# Shaping a minibinder against a ribonucleotide reductase activating protein

An isoleucine on a loop of the anaerobic ribonucleoside-triphosphate reductase-activating protein from Bacillota marked this binding site. A 72-residue minibinder gathered its hairpin strands and first helix around that side chain. Every structure and effect on binding described here was computed, and none was observed in an experiment.

Target sequence: MKYAMIKPNDIVDGIGICVSFWVQGCCHYCDGCHNKETWDRDGGIDLPPSYIEDIIQLLQKNGVKRNLSILGGEPLTEYNVPIVYMLVKMVKKALSDTKIFLWTGFTFEKLLHSKNSYIVSLIQSLDVLIDGKFELENRDITLWLRGSPNQRVIDVQASLKSGETCLLDREIY

Starting binder: GRIYRIQIRGVEYELNDEQAYQVAKMIAKISPEELKDHYIALKEMQEDPNPDRSLVALSAARIKIAEEELKQ

The isoleucine, target I141, lay against binder I8, Y13, L15 and V23. The binder's hairpin turn met target D13, the end of its first helix met target R170, and its second helix covered target N9, I17 and V64. Each step altered the parent, meaning the best design so far, and was compared with it.

## The second helix and the hairpin turn

In step 1, the binder change I40->F ranked lower. Both side chains rested on target V64 from the second helix, so the ring added bulk without finding a new partner. I40 stayed.

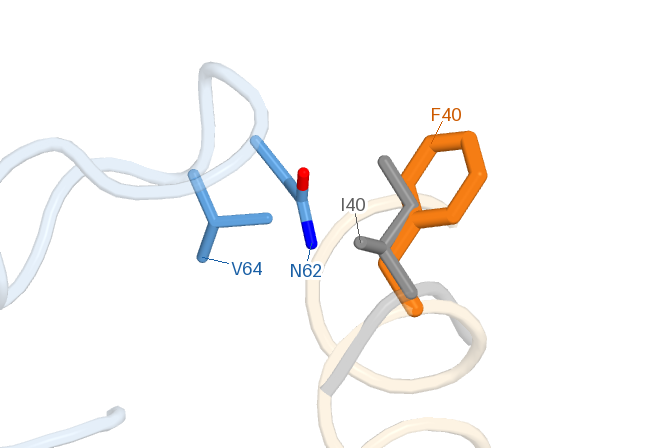
Binder I40->F near target N62 and V64, with the old side chain gray, the new one orange and target residues blue. The close-ups each come from a single predicted structure, whose polar contacts are dashed; some don't hold up in repeat predictions, and the text doesn't count them.

Step 2, R9->G, ranked higher and became the parent. From the hairpin turn, arginine had hydrogen-bonded to the backbone of target V12, L145 and R146 and lain against D13, L71, W103 and L145. Glycine kept only the backbone hydrogen bond to target D13. Elsewhere, however, binder Q7 settled against target W22, binder E12 against target H34, and binder Q19 against target I141. Removing the long side chain may have let its surroundings seat better.

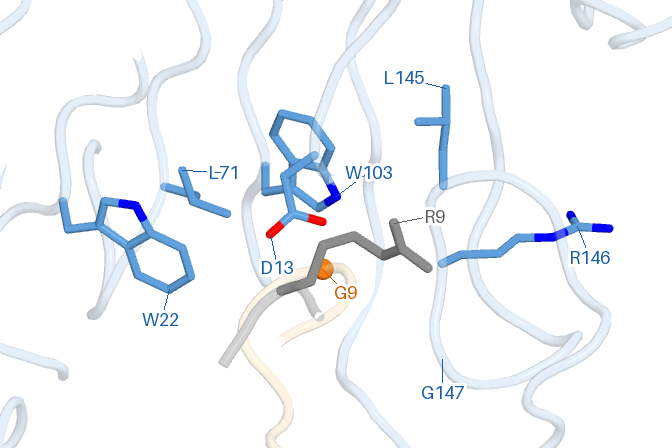
Binder R9->G among target D13, W22, L71, W103, L145 and R146.

## The first helix and first strand

The conservative change V23->I ranked lower in step 3 and was dropped. Isoleucine still touched target I141 from the first helix, but binder L15 and Q19 no longer did, and binder K25 lost its backbone hydrogen bond to target R170. The extra carbon may have crowded a closely fitted cluster.

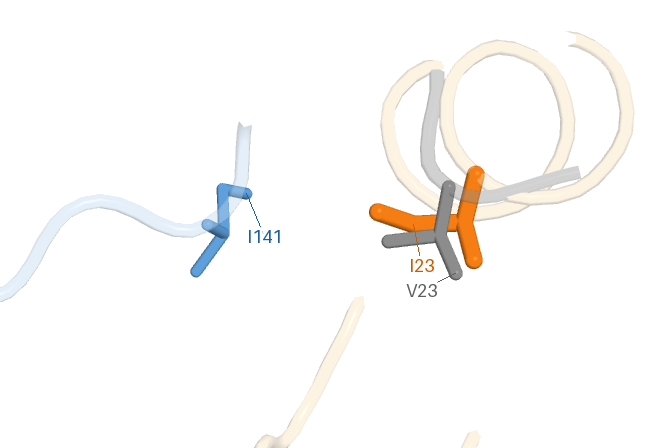
Binder V23->I beside target I141.

Step 4 paired Q7->M with V56->I and ranked about level, leaving the parent in place. On the first strand, methionine kept glutamine's contact with target W22 but gave up its hydrogen bonds to target K7 and N35, which suggested that those bonds were dispensable. Binder position 56, in the third helix, had no lasting target contact in either form.

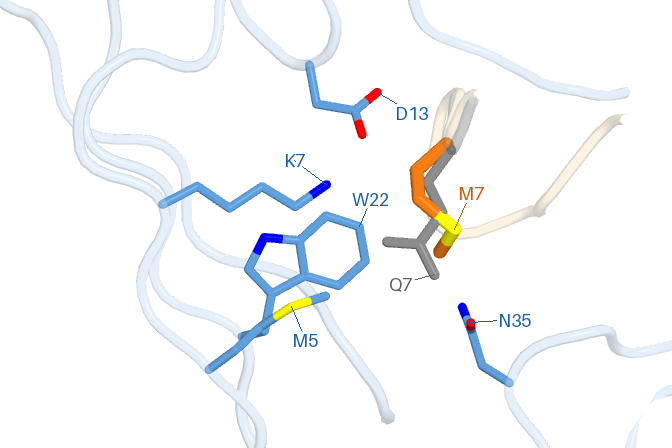
Binder Q7->M near target K7, W22 and N35.

## The connecting loop and its flanking helices

With I27->E and A57->S, step 5 ranked much like the parent, and neither change was kept. Binder I27, in the loop after the first helix, had touched target I11 and made a backbone hydrogen bond to target R170. Glutamate bonded to target W144 instead. Binder M26 gained packing against target W144 and R170, while binder V23 left target I141, so gains and losses may have balanced. Binder position 57 made no steady target contact.

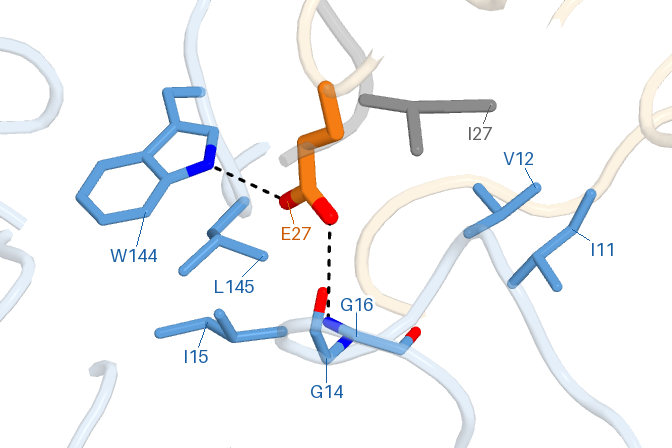
Binder I27->E near target I11, V12, I15 and W144.

Step 6 combined K25->Q with H38->I, ranked far lower and was discarded. Binder position 25 kept its backbone bond to target R170, but position 38, in the second helix, switched from target I17 to I11. Binder A28 and K29 also lost contact with target I15 and R170, respectively. A branched side chain at 38 may have shifted the helix and loop, although neither change was tested alone.

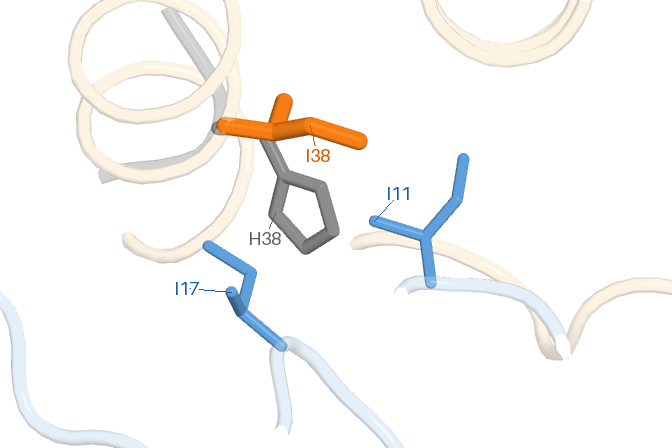
Binder H38->I with target I11 and I17.

## The hairpin beside target W22 and D13

Q7->Y and Q22->K together ranked higher in step 7, and both entered the parent. Tyrosine replaced glutamine's hydrogen bonds with packing across target M5, K7 and W22. An aromatic ring suits such a surface, built from methionine, tryptophan and the hydrocarbon stem of lysine. Binder I8 also moved from target V12 to I141. Since binder K22 only grazed target T142, tyrosine seemed the likelier contributor, but the step did not separate them.

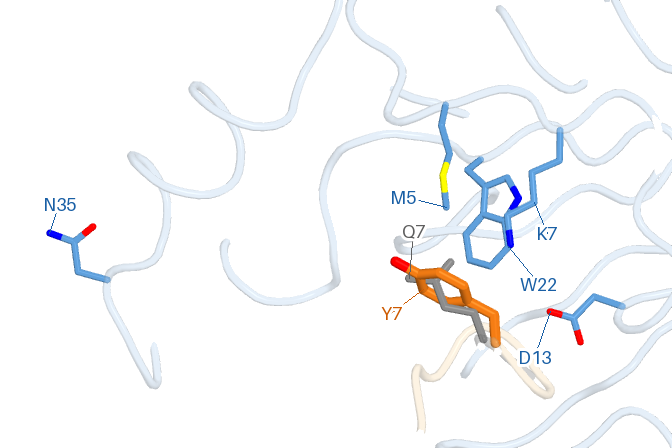
Binder Q7->Y beside target M5, K7 and W22.

Step 8 introduced Y7->M and Y39->K; it ranked lower, and the parent stood. Methionine reached target W22 but not M5 or K7, and binder G10 lost its backbone hydrogen bond to target D13. A flexible chain probably covered this patch less well than a ring. Binder position 39 had no persistent target contact, though an indirect effect remained possible.

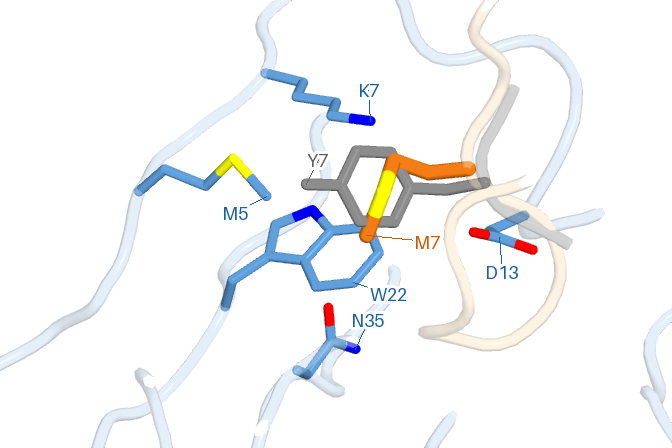
Binder Y7->M beside target M5, K7, D13 and W22.

In step 9, G9->R with M45->L ranked far lower and was set aside. Arginine formed a salt bridge with target D13 and hydrogen bonds to the backbone of target V12 and R146. Meanwhile binder Y7 lost target M5 and W22, and binder G10 lost its bond to target D13. Leucine at binder position 45 touched target N9, as methionine had.

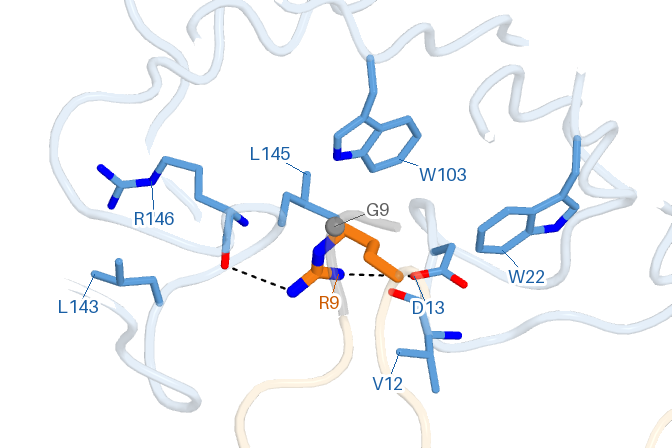
Binder G9->R among target V12, D13, W22, W103 and R146.

Step 10 made G9->R alone, which also ranked far lower, so glycine remained. The salt bridge formed again, and the same binder Y7 and G10 contacts disappeared. Arginine was thus sufficient for a large drop. Fitting it against target W103, L145 and R146 apparently displaced the hairpin, at a cost its own contacts did not repay.

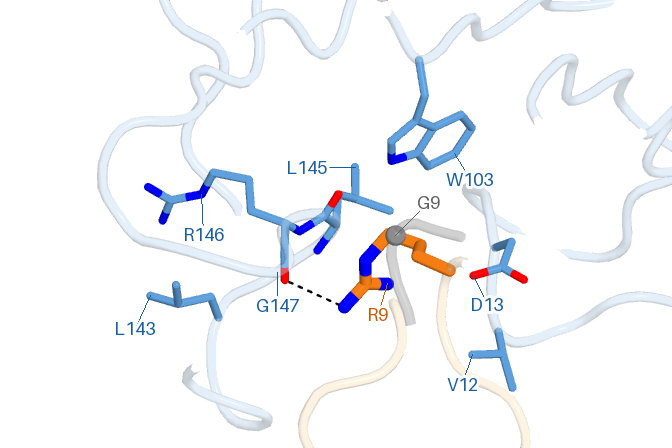
Binder G9->R near target D13, W103, L145 and R146.

When step 11 joined G9->R to V56->I, the design ranked lower, though less severely, and was not kept. Arginine again paired with target D13, now also touching target L71, and binder Y7 and G10 suffered the same losses. Binder I56 found no steady partner on the target, so the contacts did not clearly explain the smaller penalty.

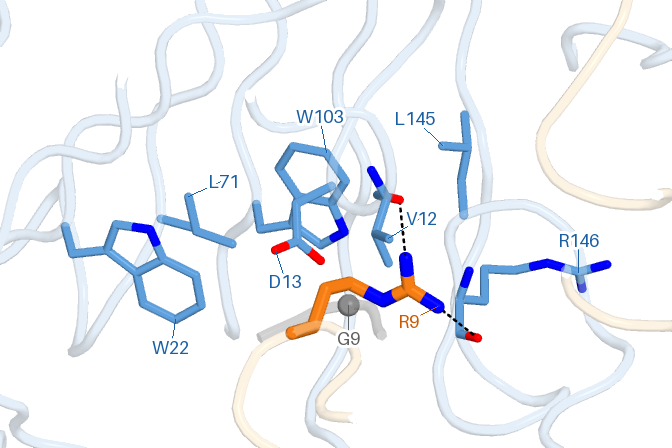
Binder G9->R among target D13, W22, L71, W103 and L145.

## Around target I11, V12 and I141

Step 12, I27->E with R53->P, left both the ranking and the parent essentially where they were. Glutamate exchanged contacts with target I11, V12 and R170 for a hydrogen bond to W144. Binder I6 and I8 gained target V12, perhaps offsetting losses at binder V23, K25 and A28. Binder position 53, in the third helix, had no stable target contact before or after.

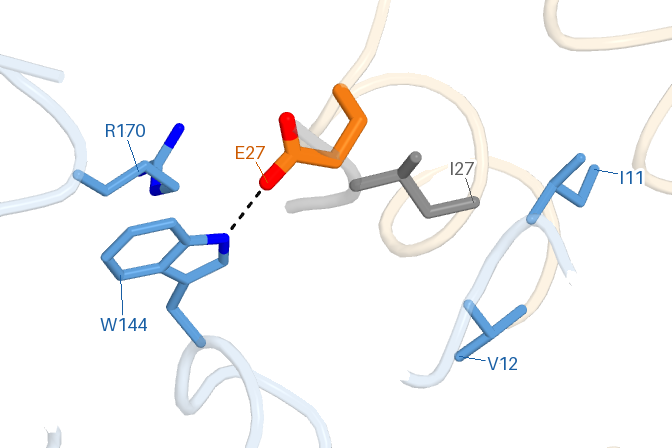
Binder I27->E with target I11, V12, W144 and R170.

V23->I and I27->E ranked about even with the parent in step 13 and were not adopted. Binder I23 touched target I141, while binder E27 bonded to target W144 and formed a salt bridge with target R170. That charge pair may have compensated for V23->I, which alone had ranked lower on an earlier parent. Binder L15 and Q19 also kept their hold on target I141 this time.

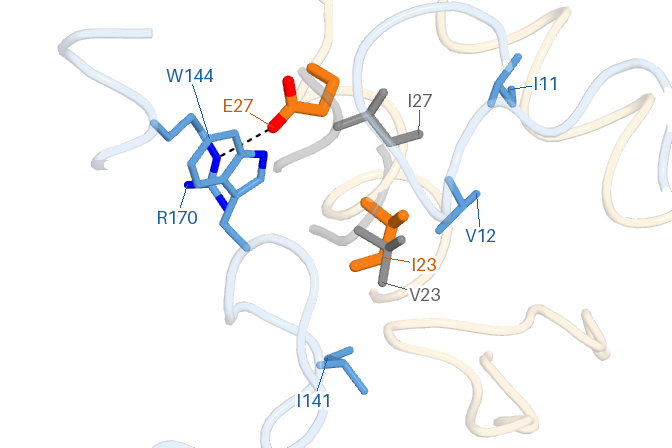
Binder I27->E and V23->I with target I11, V12, I141, W144 and R170.

Step 14 brought Y13->I and I27->V, ranked about the same and did not replace the parent. On the second strand, isoleucine lay against target R139 and I141 just as tyrosine had, suggesting that the ring was not essential. Valine at binder position 27 lost target I11 but preserved the contact with V12 and the backbone bond to R170.

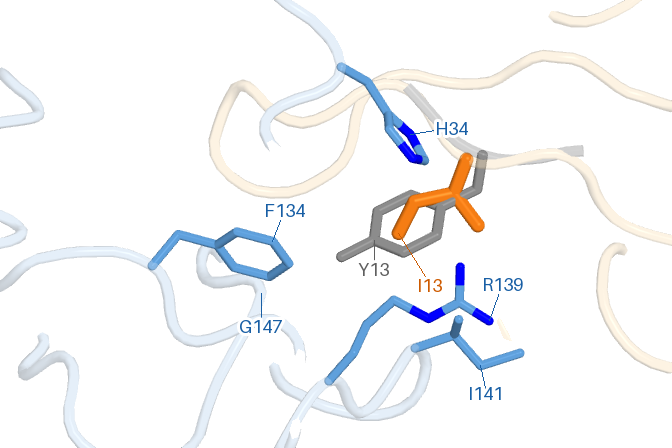
Binder Y13->I near target H34, F134, R139 and I141.

For Y7->Q with V23->F, in step 15, the ranking was lower, and the parent was retained. Glutamine only brushed target K7, V12 and D13, leaving tyrosine's packing unreplaced. Phenylalanine reached target V12 as well as I141, but binder Q19 lost target I141 and binder G10 lost its bond to target D13. Either the missing ring at 7 or the added bulk at 23 could have been responsible.

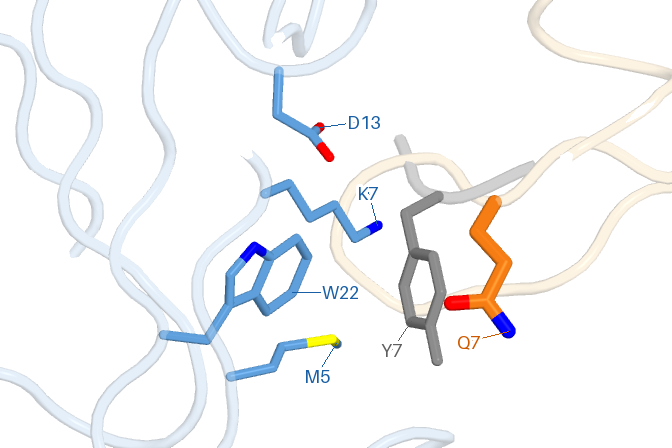
Binder Y7->Q beside target M5, K7, D13 and W22.

## The whole interface

The best design came from step 7 and carried R9->G, Q7->Y and Q22->K. It ranked higher than the start, and its interface was predicted with confidence.

Final binder: GRIYRIYIGGVEYELNDEQAYKVAKMIAKISPEELKDHYIALKEMQEDPNPDRSLVALSAARIKIAEEELKQ

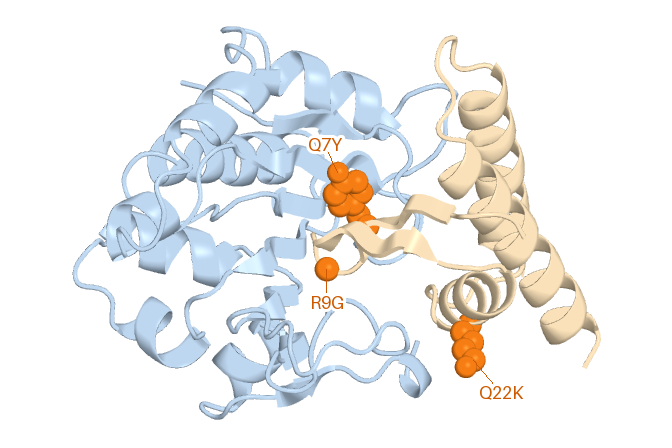
The final complex, with the target pale blue, the binder pale orange and side chains that differ from the start as orange spheres.

The predictions favored glycine at binder position 9, in a turn that met target D13 through its backbone. They also favored designs with tyrosine at 7, spread across target M5, K7 and W22, although that evidence came from paired changes. Target I141 was best served by a compact nonpolar cluster of binder I8, L15, V23 and either tyrosine or isoleucine at 13. Binder position 27 tolerated isoleucine, valine or glutamate in the combinations tried.

Along the second helix, the favored design kept binder H38 on target I17 and binder I40 on target V64. Binder E44 bonded to target N9, N62 and R66, but its importance was never tested. The predictions argued most clearly against arginine at 9 and the pairing of Q25 with I38, and also against phenylalanine at 40 and enlarging position 23 on its own. Overall, they favored side chains that preserved their neighbors' fit, even over one that made more contacts itself.